A glutamate projecting from a helix anchors the site considered here, on a rubrerythrin diiron-binding domain-containing protein from Chloroflexota. The binder, a nanobody, hydrogen-bonds to it through both side chain and backbone.

Target: MDWLSFLKIMAMEEHAARAKYQLAMDLAEDQELKAFFERLRDEEAFHAQFLEGEYEKLEKKLAAQG

Starting binder: QVQLQESGGGSVQPGGSLTLSCAASGYALRRYAMGWFRQAPGKENEGVAAITSVFKVTTYADSVKGRFTISRDNAKDTVYLRMNSLKPEDTAIYYCASGDYLSDGPRRYDYWGQGTQVTVSS

Structure prediction before any mutation:
């Protein structure tokens, strides 16, 4: 597995975690629990976007090498 | 500075279709998550659709799933919202926004367009 494939897989796993926390947030009735899942959802979304950016940086670096 | 400009709004009959465009200038959109938001008179701003920068992962409000499609063309620094099967309750000012990550909350977005009006009435 090359590093581009690894970063893409990790980004998609973070997106899957985000989606699961969104579902948990939607289903929870307790407001403190909703807020807890909302925070986790946002953290996963940030991680996913960060990994997408790192993927693009690596992709461009490898393309420049030839 | 990112500057966002929406276009493509207008008046249509129920069941009609529109495609909104959001063009960026002075900055490259490929680094940002992008969202469409809408605000009807007397209502809060609500998230409609959002899309991530590179892998283009999307989310939609339940009220628009199956009818609206968000897409992006990073080479043109443009984001689109294709709206099909429009209903009177879709009437609103639609805003394009950019932020650091995928969110349905308007406070998570740093840059906003001026808005384009969509009116759906018989």
């Amino acid at each position: 597995m090359d590093w581009l494939s690894f970063l893409k897989i990790m980004a998609m796993e973070e997106h899957a975690a985000r989606a699961k926390y969104q579902l948990a947030m939607d289903l929870a009735e307790d407001q403190e629990l909703k807020a807890f899942f909302e925070r986790l959802r946002d953290e996963e979304a940030f991680h996913a976007q960060f990994l997408e950016g790192e993927y693009e940086k690596l992709e461009k670096k490898l393309a420049a090498q030839g | 500075q990112v500057q966002l400009q929406e276009s493509g709004g207008g008046s249509v009959q129920p069941g009609g279709s529109l495609t909104l465009s959001c063009a960026a200038s002075g900055y490259a959109l490929r680094r940002y998550a992008m969202g469409w938001f809408r605000q009807a008179p007397g209502k809060e701003n609500e998230g409609v659709a959002a899309i991530t920068s590179v892998f283009k992962v999307t989310t939609y409000a339940d009220s628009v799933k199956g009818r609206f499609t968000i897409s992006r063309d990073n080479a043109k620094d443009t984001v689109y919202l294709r709206m099909n099967s429009l209903k009177p309750e879709d009437t609103a000012i639609y805003y394009c926004a950019s932020g650091d990550y995928l969110s349905d909350g308007p406070r998570r977005y740093d840059y906003w367009g001026q808005g384009t009006q969509v009116t759906v009435s018989s």

The glutamate is target E52. The binder's CDR2 loop packs around it, CDR1 reaches target Q49, and CDR3 extends to target R41 and D42. Numbering is sequential along each chain and follows no antibody scheme. Every complex is a computed model, and every binding outcome is a prediction drawn from it. Each mutant is made from, and compared with, the reference: the best design so far.

## V54H/T59D

Binder V54 packs against target E52, Y55 and E56, with a backbone hydrogen bond to E52; binder T59 grazes target R18. The V54H/T59D mutant is predicted to lose affinity and is set aside. It has no reliable modelled placement, so neither mutation can be singled out.

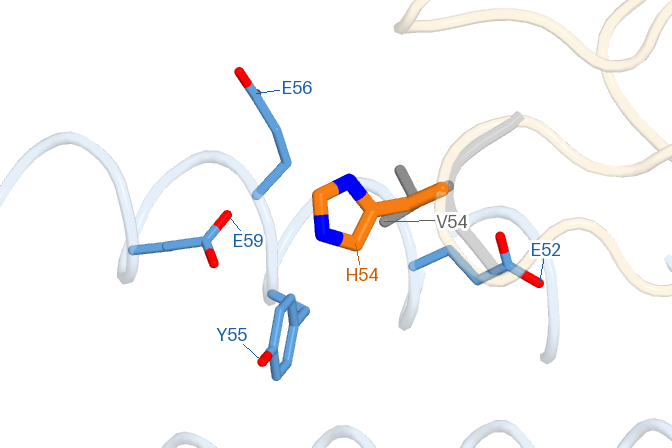
V54H beside target E52, Y55, E56 and E59, with the old side chain gray, the new one orange and target residues blue. In every panel, a dashed line is a polar contact in that particular model; the description keeps to bonds found in a majority of the models.

## T52A/Y101L

Binder T52 rests on target H15 and hydrogen-bonds to E52, while binder Y101 covers target D42, A45 and F46. Seemingly, the T52A/Y101L mutant's predicted affinity is far lower than the reference's. Its bound position is uncertain. A hydrogen-bonding hydroxyl and an aromatic ring disappear together, and either loss could be responsible.

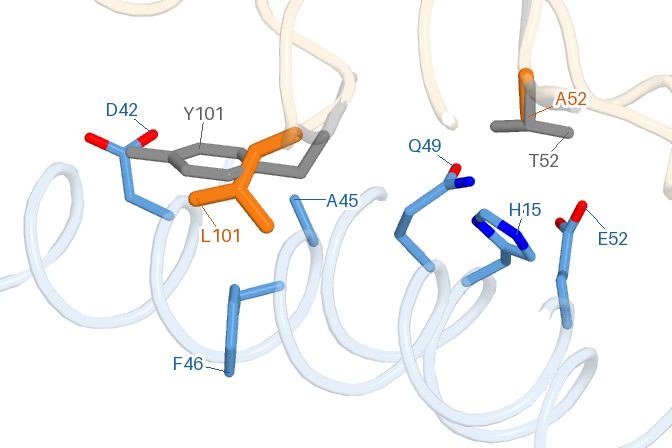
T52A/Y101L laid onto the reference pose, with target H15, D42, A45, F46, Q49 and E52.

## T52S

This mutation removes a methyl group from binder T52, which touches target H15 and bonds to E52. Adding T52S is expected to make binding tighter, and the mutant becomes the reference. Serine gives up the H15 contact but keeps the bond. Binder S53 gains side-chain and backbone hydrogen bonds to target E52, and binder R30 gains a salt bridge to target E56. The smaller residue probably lets the loop settle around the glutamate.

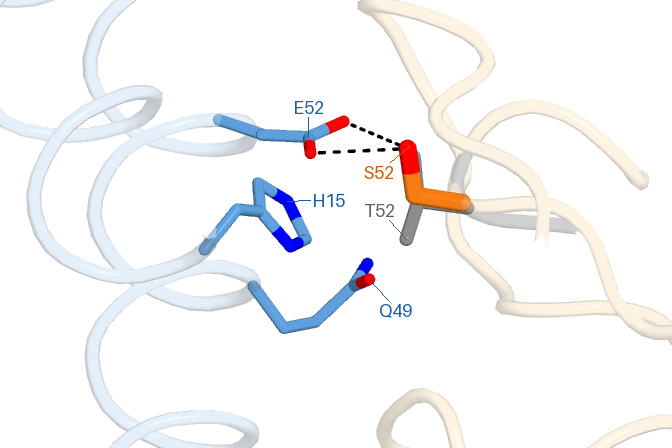
T52S with target H15, Q49 and E52.

## A33Y

Binder A33 only just reaches target Q49. Following A33Y, the complex shows impaired predicted binding. Tyrosine packs against Q49, but that glutamine loses its hydrogen bonds to binder S53 and the R31 backbone. The ring appears to displace polar contacts worth more than the packing it adds.

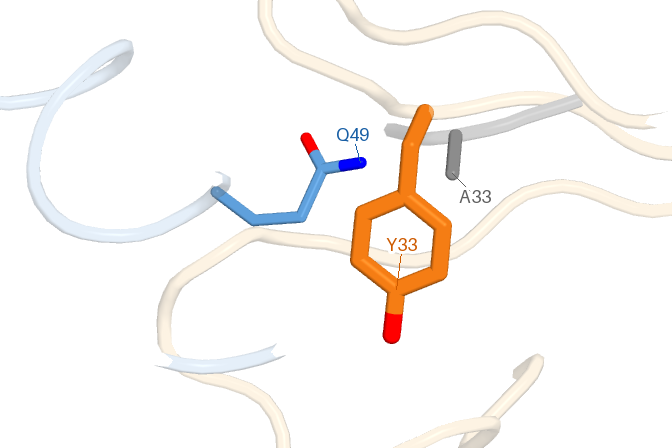
A33Y with target Q49.

## R31S/F55M

Binder R31 bonds through its backbone to target Q49; binder F55 lies among target K8, A11, M12, E52 and Y55, its backbone bonded to E52. The bottom line on R31S/F55M is poorer predicted binding. Both new residues retain these partners, so the contacts leave the decline unexplained.

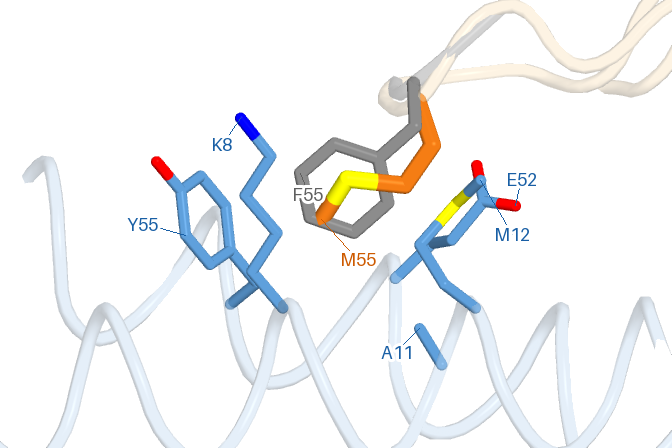
F55M with target K8, A11, M12, E52 and Y55.

## S52N

An amide replaces the hydroxyl with which binder S52 bonds to target E52. The S52N mutant loses much of its predicted affinity, and no dependable pose emerges. Asparagine can also form hydrogen bonds, so its greater size or different geometry is the likely obstacle.

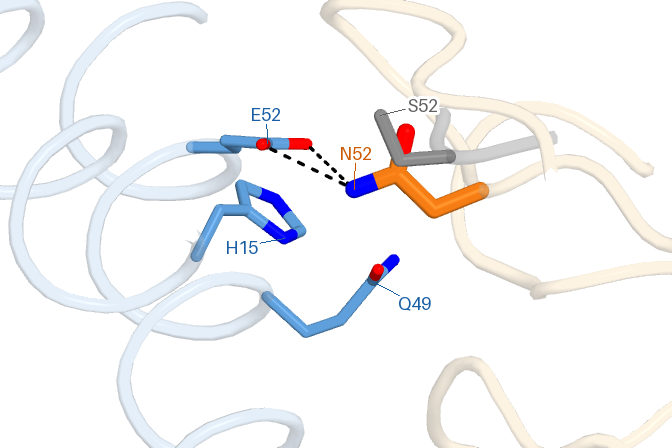
S52N with target H15, Q49 and E52.

## Y101F

This mutation takes the hydroxyl from binder Y101, which lies against target D42, A45, F46 and Q49. The mutant's computed affinity seems about the same as the reference's, and tyrosine stays. Phenylalanine covers the same residues, suggesting that the ring does the work.

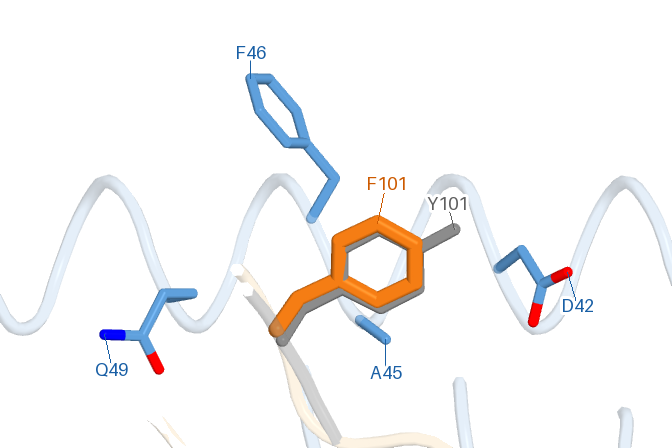
Y101F with target D42, A45, F46 and Q49.

## S52P

Proline replaces binder S52, a hydrogen-bond partner of target E52. Adding S52P is expected to make binding far weaker. The mutant cannot be placed with confidence. Proline lacks a hydroxyl and constrains the backbone, either of which could upset the loop's fit.

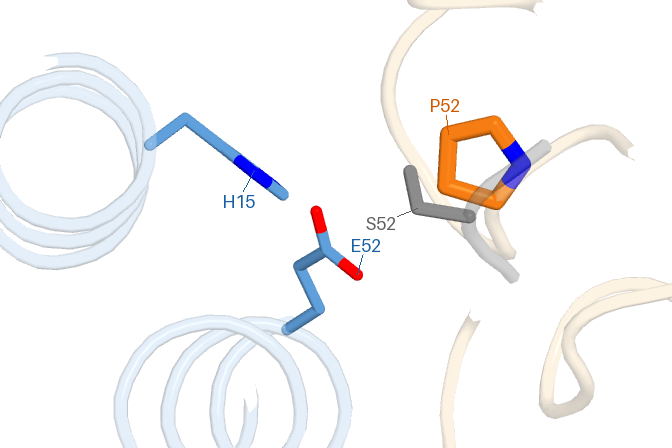
S52P with target H15 and E52.

## T59I

Binder T59 sits at the interface edge, brushing target R18. Following T59I, the complex shows improved predicted binding, and the mutation joins T52S in the reference. Isoleucine touches R18 just as lightly, so the contacts do not explain the gain.

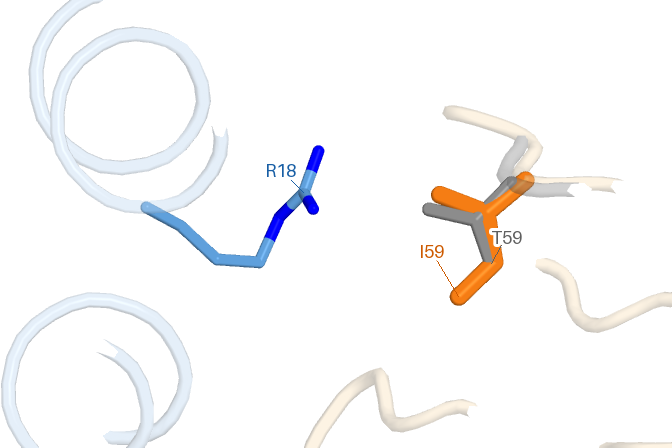
T59I with target R18.

## Y101W

Tryptophan replaces binder Y101 over target D42, A45 and F46. The verdict on Y101W is much poorer predicted binding. The indole meets target A45, F46 and Q49 but no longer packs against D42. Since phenylalanine is tolerated, this surface probably suits a single ring better than a fused pair.

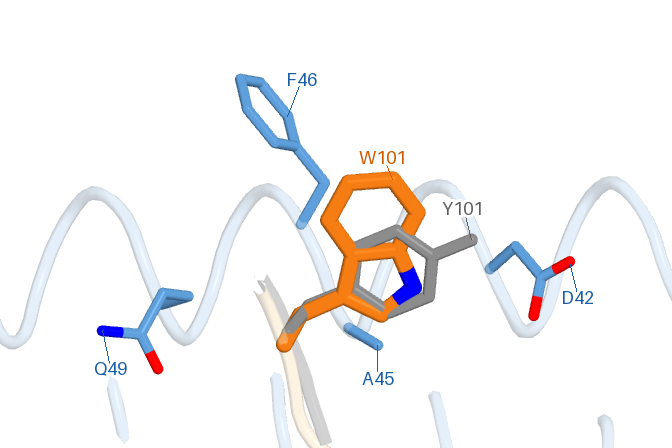
Y101W with target D42, A45, F46 and Q49.

## Y32F

Binder Y32 makes glancing contact with target Q49. The Y32F mutant roughly keeps its predicted affinity and is not carried forward. Phenylalanine is equally peripheral, and the hydroxyl appears dispensable.

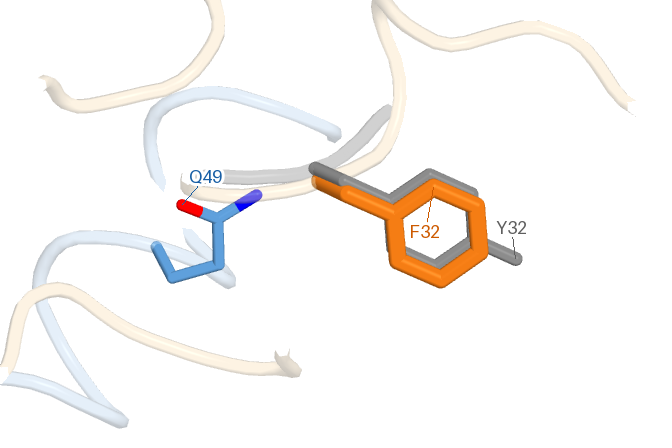
Y32F with target Q49.

## R31N

Binder R31 holds target Q49 by a backbone hydrogen bond. The R31N mutant's predicted affinity appears about equal to that of the reference, which keeps arginine. Asparagine preserves the bond, plausibly because a main-chain contact asks little of the side chain.

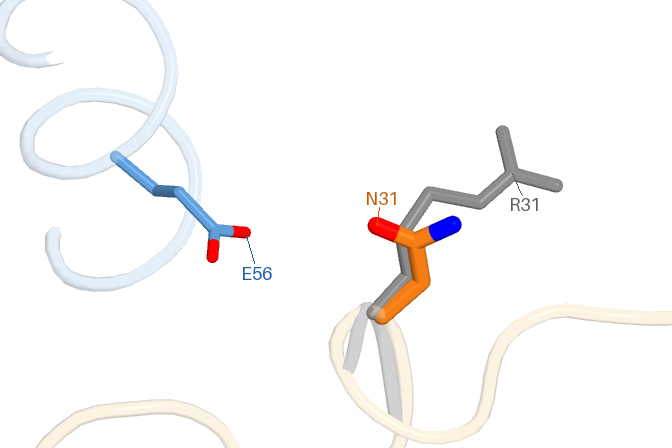
R31N with target E56.

## F55M

Here binder F55 alone changes, amid target K8, A11, M12, E52 and Y55. Adding F55M is predicted to make binding weaker. Methionine keeps those neighbours and the backbone bond to E52, but a flexible chain probably fills the space less well than a flat, rigid ring. This mutation could therefore account for the R31S/F55M result.

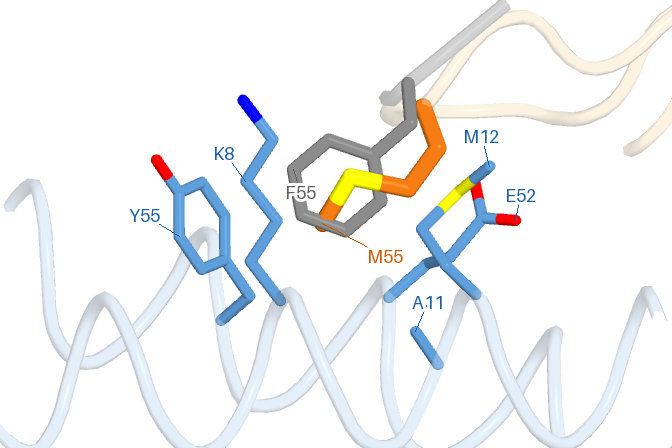
F55M among target K8, A11, M12, E52 and Y55.

## Y32R/D100R

Binder Y32 and D100 both skim target Q49. Following Y32R/D100R, the modelled complex shows improved binding, and both mutations enter the reference. The arginines still scarcely touch Q49. Binder R30 loses its packing and salt bridge with target E56 but escapes the like charge of target K60, which binder R31 now approaches. Added positive charge may suit this acidic target, though the contacts offer no clear explanation and neither mutation is tested alone.

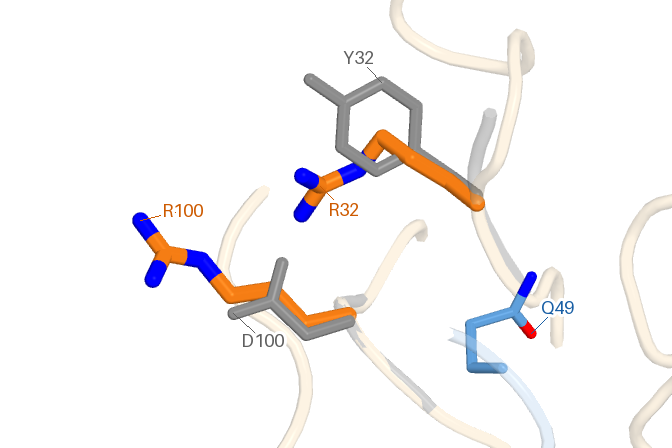
Y32R/D100R with target Q49.

## F55S/V57I

Binder F55 nestles among target K8, A11, M12, E52 and Y55, while binder V57 leans on target M12 and H15. The net result of F55S/V57I is far poorer predicted binding. No trustworthy pose is found. Loss of the ring is a plausible cause, given F55M, but the bulkier isoleucine may contribute.

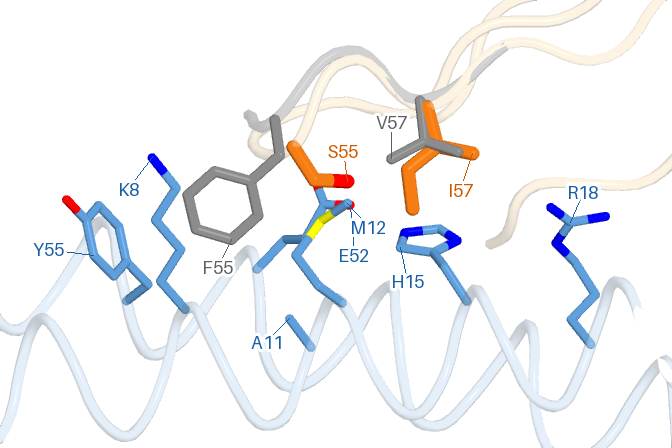
F55S/V57I laid onto the reference pose, with target K8, A11, M12, H15, R18, E52 and Y55.

## L102T

Binder L102 presses against target R18. The L102T mutant loses affinity in the prediction. Threonine makes only faint contact with target H15, R18, A45 and Q49. Arginine offers a nonpolar stem as well as a charge, and the longer leucine probably reaches it better.

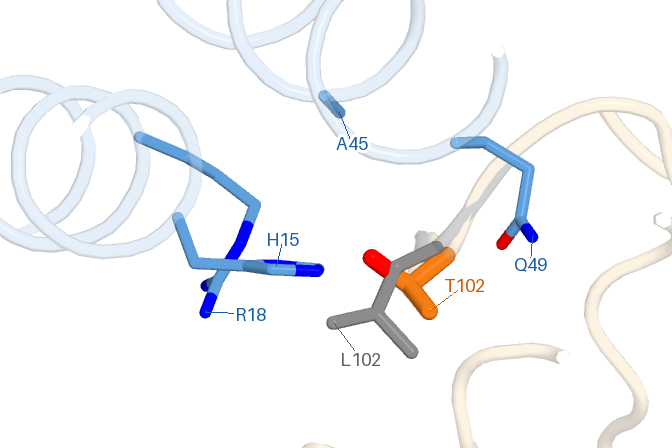
L102T with target H15, R18, A45 and Q49.

## R32M/R100W

Binder R32 and R100 lie at the margin of target Q49. The R32M/R100W mutant's computed affinity seems far lower than the reference's. Both replacements remain marginal to Q49, and binder R30 again nears the like charge of target K60. Lost positive charge and awkward hydrophobic bulk may both matter, but the contacts do not explain so large a drop.

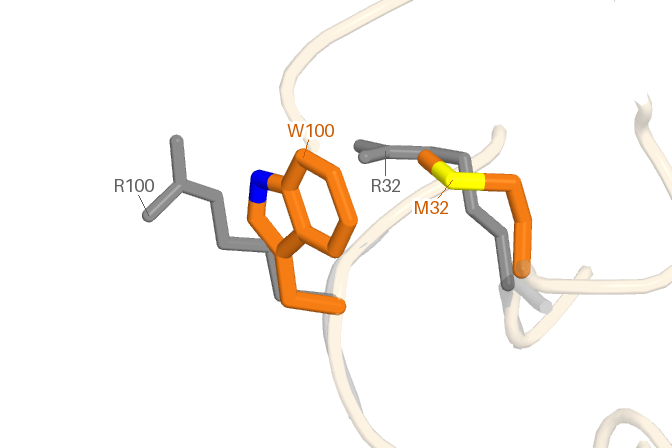
R32M/R100W, with no target residue close enough to be drawn.

## The resulting design

The best design carries Y32R/T52S/T59I/D100R. It is predicted to bind far better than the starting binder, and its interface is modelled with confidence.

Final binder: QVQLQESGGGSVQPGGSLTLSCAASGYALRRRAMGWFRQAPGKENEGVAAISSVFKVTIYADSVKGRFTISRDNAKDTVYLRMNSLKPEDTAIYYCASGRYLSDGPRRYDYWGQGTQVTVSS

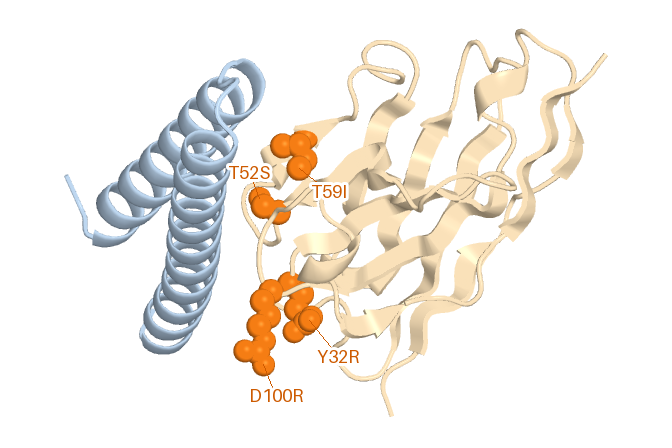
The whole final complex, with the target pale blue, the binder pale orange and side chains that differ from the start as orange spheres.

## What the target asks of a binder

The predictions favor a CDR2 loop fitted closely around target E52. Binder position 52 does best with a small hydroxyl side chain, serine ahead of threonine, while S53 and the backbones of V54 and F55 complete the hydrogen bonding. Position 55 prefers phenylalanine against target M12 and Y55, supported by the packing of binder V54 and V57.

In CDR3, the predictions favor a single aromatic ring at 101, tyrosine or phenylalanine, and leucine over threonine at 102. Binder D104 and R108 form salt bridges with target R41 and D42, respectively, although no mutant tests them. At the binder's rim, isoleucine at 59 and the arginine pair at 32 and 100 are favored for less certain reasons, and position 31 tolerates asparagine.

The models argue against asparagine or proline at binder position 52, giving up the ring at 55, tryptophan at 101, and exchanging the arginine pair for methionine and tryptophan. They also disfavor tyrosine at 33, where extra packing comes at the cost of hydrogen bonds to target Q49.